Q: How does a binder grip a surface where small, nonpolar side chains and exposed backbone lie among acidic groups? It has to cover the former without stranding the charges. Here the target is an HMA domain-containing protein from Actinomycetota, possibly just one domain of it, and the binder is a nanobody.

Target: MADLVTTRFTTTGMHCGSCSMLIQMSLEDIEGVESVLADNATGLTEVVYDPDLTNPGAIVHEIVKVGYGAEVAD

Starting nanobody: QVQLQESGGGLVQAGGSLRLSCAAAGRTSDNDATGWFRQAPGKEREFVGTMNFRNGSTYYADSVKGRFIISRDNAKNTVYLQMNSLKPEDTAVYYCAAWVYDSAARSYYQYWGQGTQVTVSS

Folding the sequences together gives this model.
């Protein structure tokens, strides 16, 4: 059983529900991503994933690719 | 523990070039990716570009695409940001970040450098 990692990202530019839905759908397509919760009210996106298949840099890249800013939140 | 040190910032005329360095020290063997970010006064920190070390791919923000190039020297644990055709809008403090996997904790840690100032005069 693979052990999953949860990482939270601060996402900038995510000001509406359709913005968060686009981010969520895009990240859910990444191999190794188990679940995504993008919350436009807080600007946080929580991703649960397999660290053998993906990593925070790849996730940040996908968020930026769809037009938003991202960095790992504390 | 990973420590990051940026260098190479300074004052440059518009149209000029600078190369920033991000040297990593400490336990760097599980560093899976490095990203560059910048923050101008009064603005939120923004993504500049990243290199994924697992496959070597690079990605850039649209505002810098075609002008900035990320490269890596694996032997020195150093990532570079070559900034060409600089504009006054590129003026910011530039930070590097590393995403390092900790297998004992099964978590990624994000480490930041202290930043290096880049000022582009018109």
């Amino acid at each position: 059983m693979a052990d999953l990692v949860t990482t939270r990202f601060t996402t900038t530019g995510m000001h509406c529900g359709s913005c968060s839905m686009l981010i969520q759908m895009s990240l859910e397509d990444i191999e190794g991503v188990e679940s995504v919760l993008a919350d436009n009210a807080t600007g946080l996106t929580e991703v649960v994933y397999d660290p053998d298949l993906t990593n925070p840099g790849a996730i940040v890249h996908e968020i930026v690719k769809v037009g938003y800013g991202a960095e790992v939140a504390d | 523990q990973v420590q990051l040190q940026e260098s190479g910032g300074g004052l440059v005329q518009a149209g000029g070039s600078l190369r920033l360095s991000c040297a990593a020290a400490g336990r760097t063997s599980d560093n899976d990716a490095t990203g560059w970010f910048r923050q101008a006064p009064g603005k939120e920190r923004e993504f500049v570009g990243t290199m994924n070390f697992r496959n070597g791919s690079t990605y850039y923000a649209d505002s810098v695409k075609g002008r900035f190039i990320i490269s890596r020297d694996n032997a020195k644990n150093t990532v570079y940001l070559q900034m060409n055709s600089l504009k006054p809008e590129d003026t910011a403090v530039y930070y590097c970040a590393a995403w390092v996997y900790d297998s004992a904790a099964r978590s990624y840690y994000q480490y930041w450098g202290q930043g290096t100032q880049v000022t582009v005069s018109s």

Where do they meet?

A: All structures and outcomes here are computed, and none has been measured. Numbering is sequential along each chain, without an antibody scheme. The nanobody's CDR3 loop sets Trp99 and Tyr108 around target Pro56, CDR2 reaches target Asp52 and His61, and framework Arg45 pairs with target Glu71.

Q: Is the mutant with Arg54Leu, Tyr101Leu and Tyr108Leu a stronger binder than the start, or a weaker one?

A: A weaker one, by prediction. Binder Arg54 hydrogen-bonds to the backbone of target Pro51 and Asp52, and both tyrosines rest against that proline. Leucine offers neither side-chain hydrogen bonds nor a flat ring, which may matter, but the mutant has no reliable pose to inspect.

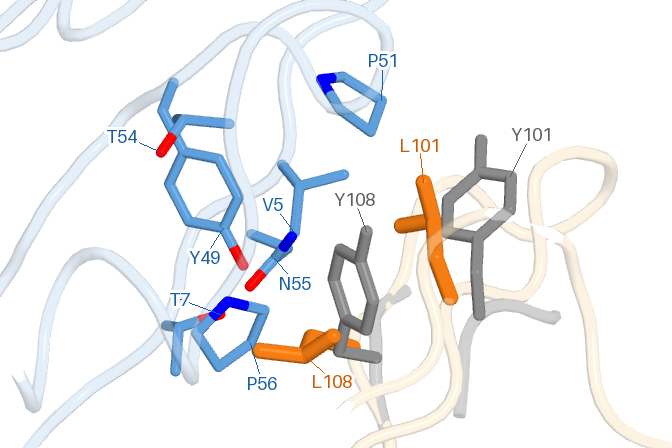
Tyr108Leu and Tyr101Leu are overlaid on the earlier pose near target Tyr49, Pro51 and Pro56, with old side chains gray, new ones orange and target residues blue. These views use one predicted model apiece and draw its polar contacts as dashes; only those that persist from model to model count as bonds in the text.

Q: Is combining Asn52Leu, Arg54Met and Tyr108Val an upgrade or a downgrade?

A: A predicted downgrade, so the start stays. Binder Asn52 only grazes the target, but Tyr108 covers target Tyr49, Pro51, Asn55 and Pro56. Valine probably cannot span that patch, nor methionine replace arginine's hydrogen bonds, though the new pose is uncertain.

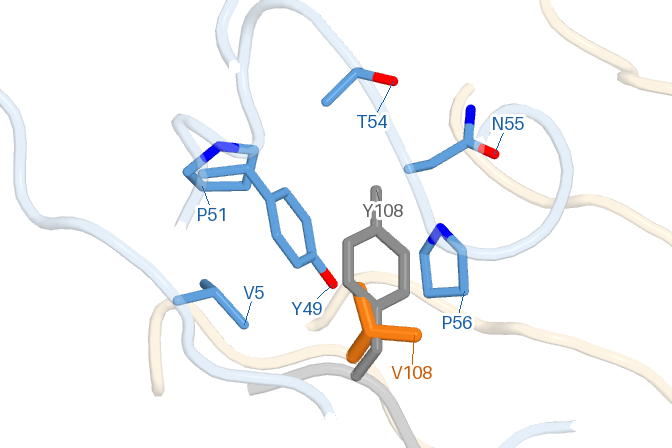
Tyr108Val is overlaid on the earlier pose beside target Tyr49, Pro51, Asn55 and Pro56.

Q: Would one anticipate weaker binding with Thr50Tyr and Arg106Asn?

A: No, far better binding is predicted, and this becomes the best design so far. In CDR2, Thr50 hardly reaches the target helix, whereas tyrosine lies against its Gly57, Ala58 and His61 and hydrogen-bonds to the Ala58 backbone. In CDR3, position 106 trades a salt bridge with target Asp3 for a hydrogen bond to the backbone of target Leu4. Binder Glu44 also gains contact with target Thr12. Either change, or both, could account for the gain.

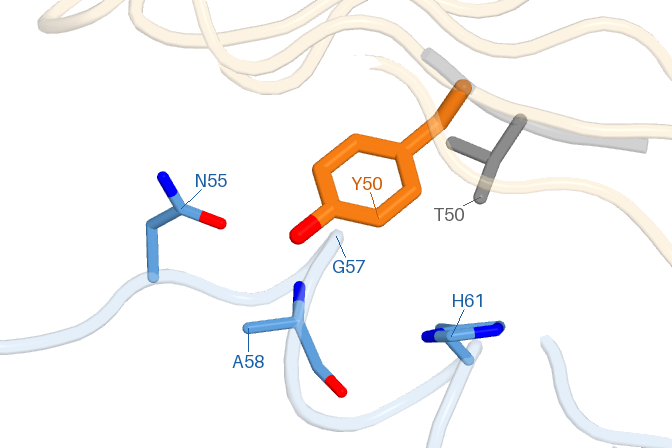
Thr50Tyr is shown with target Gly57, Ala58 and His61.

Q: Does adding Asn52Asp, Tyr101Phe and Ser107Gly tighten the hold?

A: Seemingly not; the predicted grip loosens greatly, with no trustworthy pose. Binder Tyr101, against target Val5 and Pro51, loses its hydroxyl, while the other two positions have only glancing contacts. Extra negative charge near an acidic target, or a floppier CDR3, could also contribute.

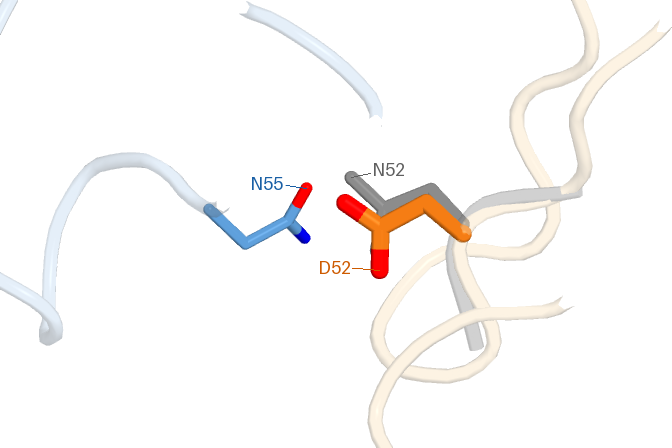
Asn52Asp is overlaid on the earlier pose near target Asn55.

Q: Do Tyr50Asn and Ser107Asn make a stronger binder or a weaker one?

A: A weaker one is expected. Binder Asn50 hydrogen-bonds to the backbone of target Gly57 but gives up the ring's packing, and binder Glu44 leaves target Thr12. Binder Asn107 merely brushes target Val5 and Thr6, apparently too little to compensate.

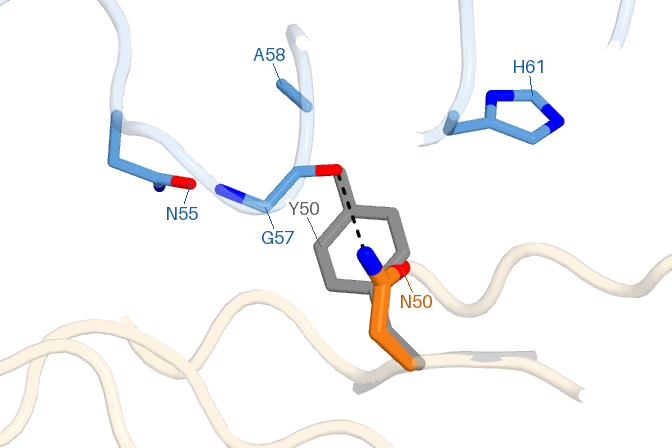
Tyr50Asn is shown with target Gly57, Ala58 and His61.

Q: Is Asn106Ile alone an upgrade or a downgrade?

A: A large predicted downgrade, without a dependable pose. Binder Asn106 hydrogen-bonds to the backbone of target Leu4. Isoleucine's branched, nonpolar side chain cannot make such a bond and probably suits this exposed loop poorly.

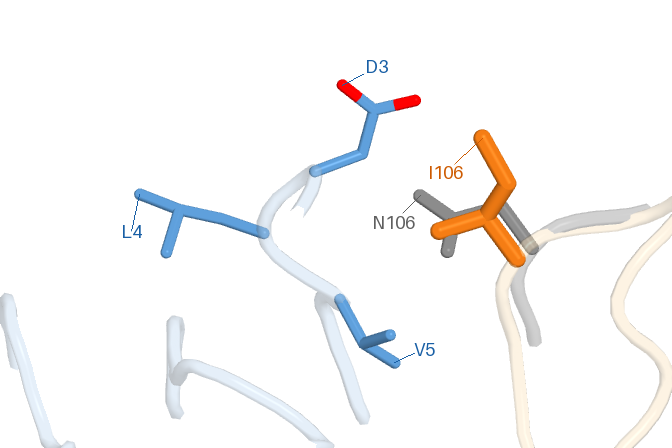
Asn106Ile is overlaid on the earlier pose near target Asp3, Leu4 and Val5.

Q: Should one expect Asn52Gln with Gln110Ser to bind less well?

A: Yes, much weaker binding is expected. Binder Asn52 only skims target Asn55, but Gln110 in CDR3 lies against target Val72 and hydrogen-bonds to its backbone. Serine may be too short to reach that strand, although the mutant cannot be placed with confidence.

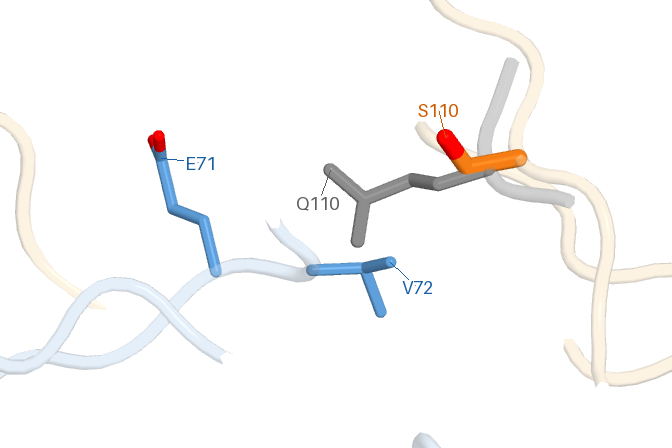
Gln110Ser is overlaid on the earlier pose beside target Glu71 and Val72.

Q: Does the Tyr59Asp mutant hold on more tightly?

A: Seemingly not; its modelled grip loosens. Aspartate at this CDR2 position still touches target His61, but binder Tyr50 loses its hydrogen bond to target Ala58. The broad ring may cover the histidine better and help seat its neighbor.

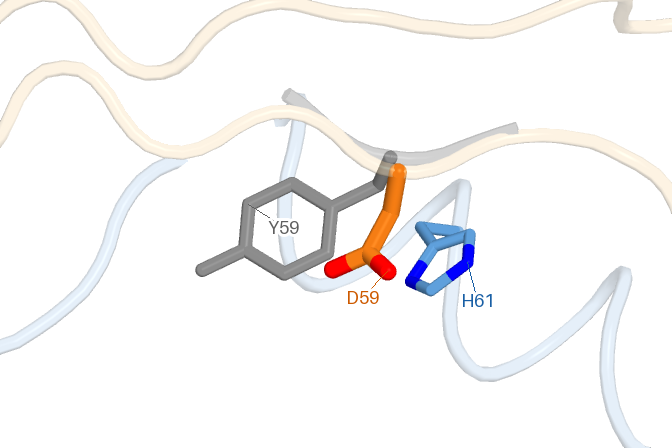
Tyr59Asp is shown with target His61.

Q: Which describes Tyr50Thr, Trp99Tyr and Asn106Arg together, stronger or weaker?

A: Far weaker, by prediction. Binder Tyr99 keeps tryptophan's contacts with target Pro56 and Gly57 and adds target Val60 and Val72. However, binder positions 50 and 106 lose their hydrogen bonds, and Phe47 leaves target His61. The two reversions could explain the drop, so Tyr99's own effect is unclear.

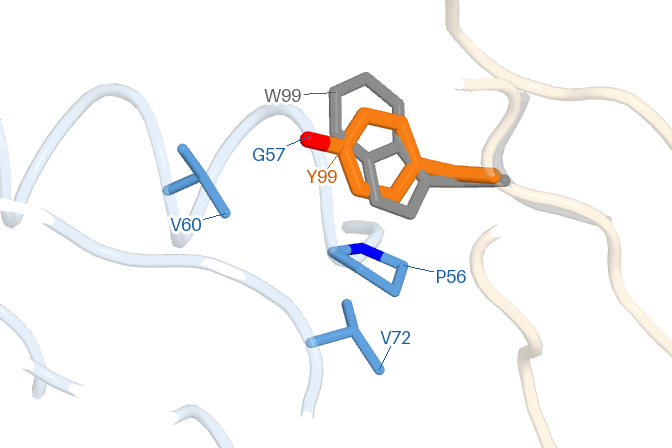
Trp99Tyr is shown with target Pro56, Gly57, Val60 and Val72.

Q: Is Asn106Thr with Tyr108Ile a step up or down?

A: A long step down in predicted binding, with the pose unresolved. The changes put at risk both the hydrogen bond to target Leu4 and the ring's cover of target Tyr49, Asn55 and Pro56. Shorter, branched side chains may reach neither.

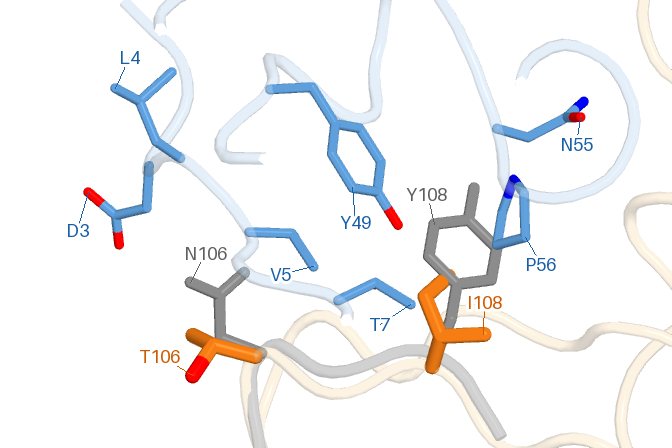
Tyr108Ile and Asn106Thr are overlaid on the earlier pose near target Leu4, Tyr49 and Pro56.

Q: Would one anticipate poorer binding from Tyr50Asn, Tyr101Met and Tyr108Ile?

A: Yes, far poorer binding is anticipated. Three rings go at once, from the target helix, from target Val5 and Pro51, and from the patch around target Tyr49. No credible pose emerges, plausibly because so much flat packing surface disappears.

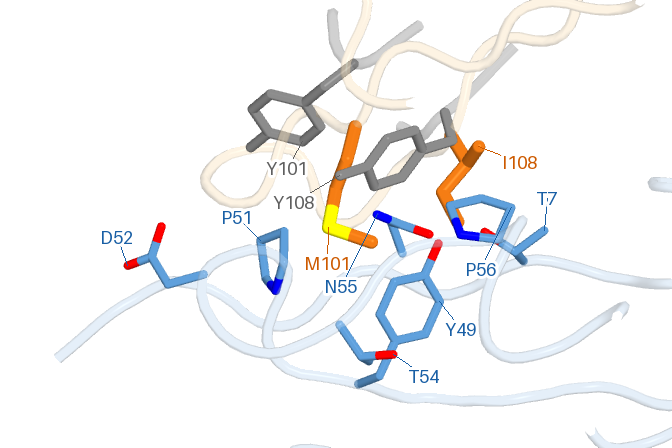
Tyr108Ile and Tyr101Met are overlaid on the earlier pose near target Tyr49, Pro51 and Pro56.

Q: Does Asn52Gln by itself give a tighter hold?

A: Seemingly yes; predicted binding improves, making this the best design so far. One methylene longer, binder Gln52 hydrogen-bonds to target Asn55, which asparagine only skims. Binder Asn31 gains hydrogen bonds to target Asp52 and the Pro51 backbone, while binder Arg54 swaps its backbone bonds for a salt bridge with that aspartate. This also points to Gln110Ser as the liability in the earlier pairing.

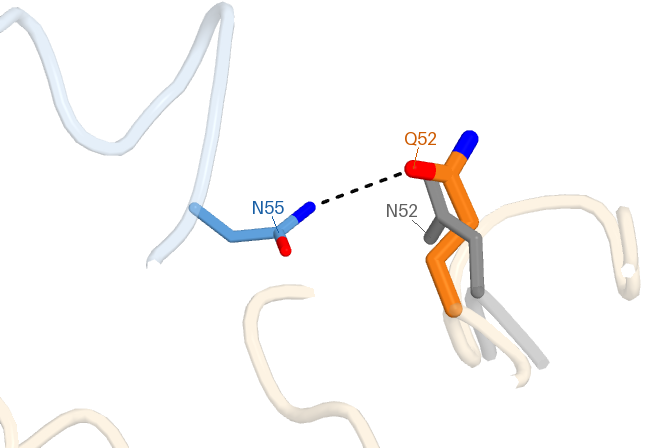
Asn52Gln is shown with target Asn55.

Q: Is a mutant with Tyr50Thr, Asn106Tyr and Tyr108Ser stronger or weaker than that?

A: Much weaker in the predictions, and its placement is doubtful. Small side chains replace the rings against target Gly57 and Pro56, while a bulky one replaces the asparagine at target Asp3 and Leu4. Lost packing and crowding are both possible causes.

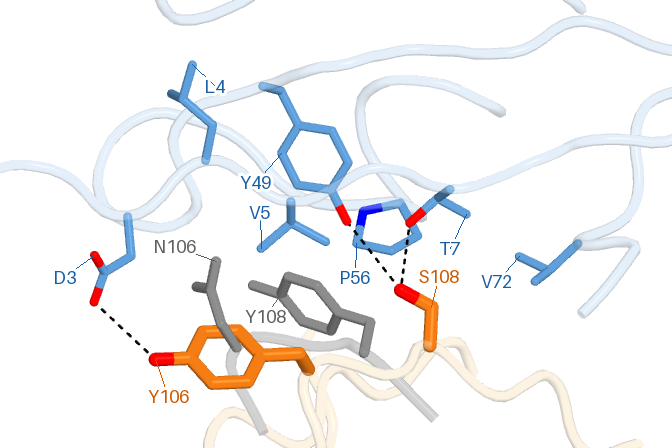
Tyr108Ser and Asn106Tyr are shown with target Asp3, Leu4, Tyr49 and Pro56.

Q: Are Gln52Asn and Asn106Arg an upgrade or a downgrade?

A: A large computed downgrade. Binder Arg106 regains its salt bridge with target Asp3, and Tyr101 picks up target Val5, but the hydrogen bonds to target Asn55 and Leu4 vanish. An exposed charge pair, competing with water, may be poor compensation.

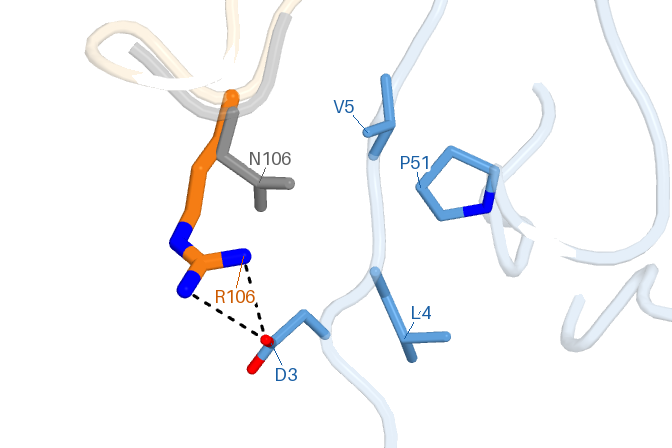
Asn106Arg is shown with target Asp3, Leu4, Val5 and Pro51.

Q: Would Tyr50Thr alone be expected to bind less well?

A: Yes, far weaker binding is expected. Threonine scarcely meets target Gly57 and His61 and loses the bond to target Ala58. Binder Asn31 and Arg54 also lose their polar links to the target's Pro51–Asp52 loop, suggesting that in this design the tyrosine steadies contacts beyond its own.

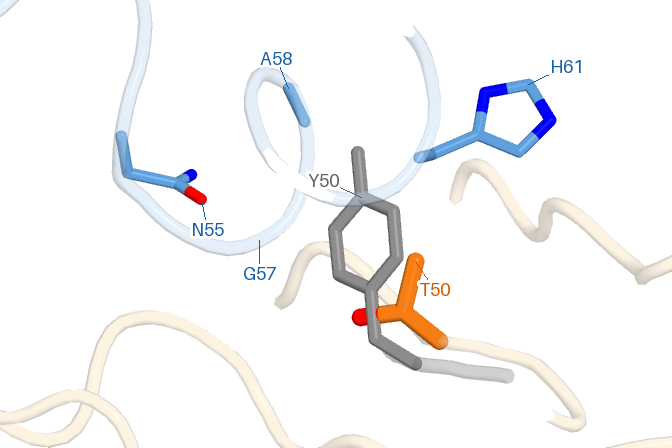
Tyr50Thr is shown with target Gly57, Ala58 and His61.

Q: Do Asn31Tyr and Tyr50Leu firm up the grip?

A: Seemingly not; the predicted grip slackens sharply, leaving no reliable pose. Leucine's side chain cannot hydrogen-bond to target Ala58, and a tyrosine in CDR1 may be too large to reproduce asparagine's bonds to target Pro51 and Asp52.

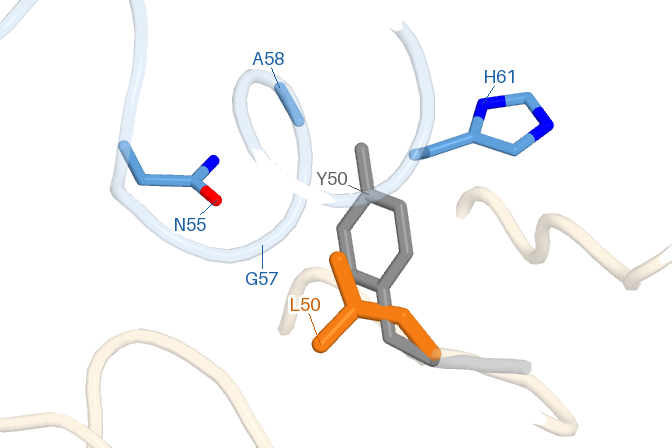
Tyr50Leu is overlaid on the earlier pose near target Gly57, Ala58 and His61.

Q: Do Asn31Arg, Tyr50Thr and Asn106Arg give a stronger binder or a weaker one?

A: A stronger one by prediction, and it becomes the best design so far. Binder Arg31 replaces asparagine's hydrogen bonds with packing against target Pro51 and a salt bridge to target Asp52. Binder Arg54, Trp99 and Tyr101 gain packing against target Asp52, Val72 and Val5, respectively.

There are losses too. Binder Thr50 retains only target Gly57, Arg106 hardly engages, and the links from binder Gln52 to target Asn55 and from binder Glu44 to target Thr12 disappear. Since Tyr50Thr alone does badly, Arg31 plausibly compensates by securing the acidic loop, but no mutant isolates it.

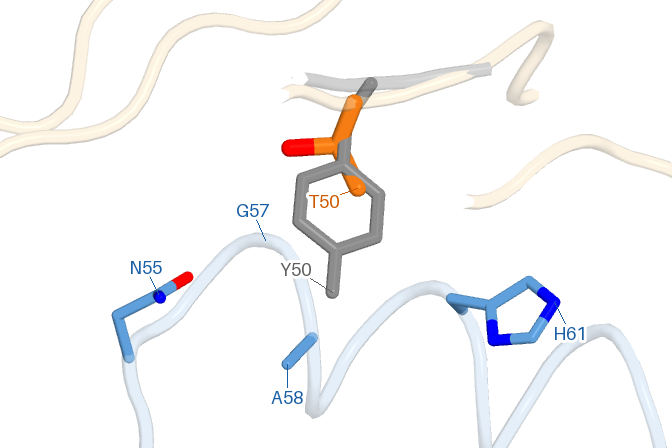
Tyr50Thr is shown with target Asn55, Gly57, Ala58 and His61.

Q: Is Thr50Ile with Tyr59Ser an upgrade or a downgrade?

A: A steep predicted downgrade, with no settled pose. Isoleucine adds nonpolar bulk where threonine meets target Gly57, and serine removes the ring against target His61. The latter echoes Tyr59Asp, though either change could be responsible.

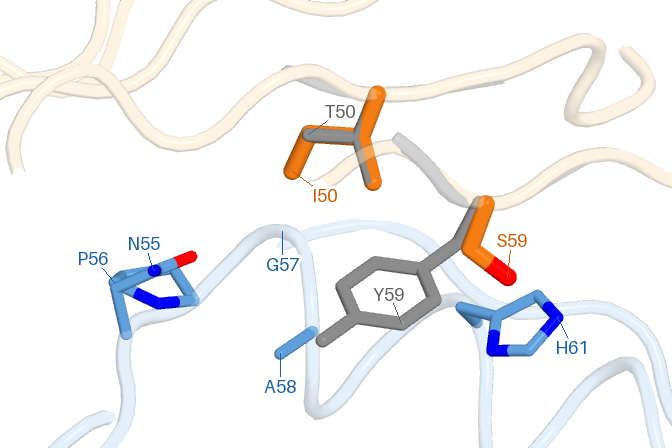
Thr50Ile and Tyr59Ser are overlaid on the earlier pose near target Gly57, Ala58 and His61.

Q: Which design is best overall?

A: The one produced by Asn31Arg, Tyr50Thr and Asn106Arg. With positions 50 and 106 restored, it differs from the start only by Asn31Arg and Asn52Gln, yet it is predicted to bind far better, with a confidently modelled interface.

Final nanobody: QVQLQESGGGLVQAGGSLRLSCAAAGRTSDRDATGWFRQAPGKEREFVGTMQFRNGSTYYADSVKGRFIISRDNAKNTVYLQMNSLKPEDTAVYYCAAWVYDSAARSYYQYWGQGTQVTVSS

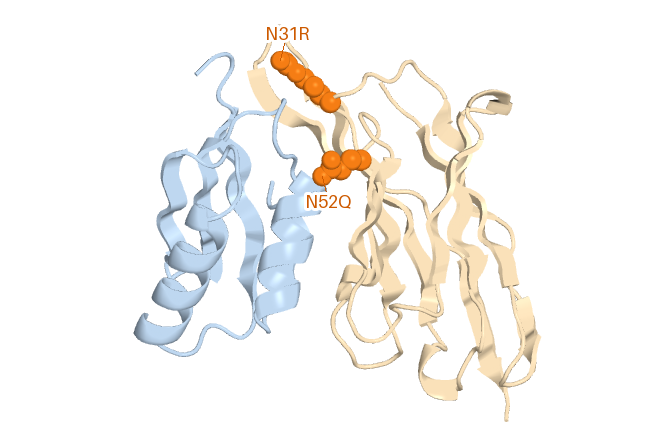
The final complex shows the target in pale blue and the binder in pale orange, with the Asn31Arg and Asn52Gln side chains as orange spheres.

Q: What does this target want from a binder?

A: The predictions favor long, positive side chains at binder positions 31 and 54, around target Asp52, together with glutamine at binder position 52. They also favor broad aromatic cover: binder Trp99, Tyr101 and Tyr108 over the region of target Pro51 and Pro56, and binder Phe37, Phe47 and Tyr59 along the helix. At the target's Glu71–Val72 strand, binder Gln110 supplies a hydrogen bond to the backbone, Arg45 a salt bridge and Trp112 packing.

Binder positions 50 and 106 depend on context. Tyrosine and asparagine, both bonding to target backbone, are favored alongside Asn31, while threonine and arginine serve alongside Arg31. The predictions discourage shortening binder Gln110, putting isoleucine at 106 or aspartate at 59, and trading interface rings for smaller or aliphatic side chains, though the evidence at 101 and 108 comes only from combined changes.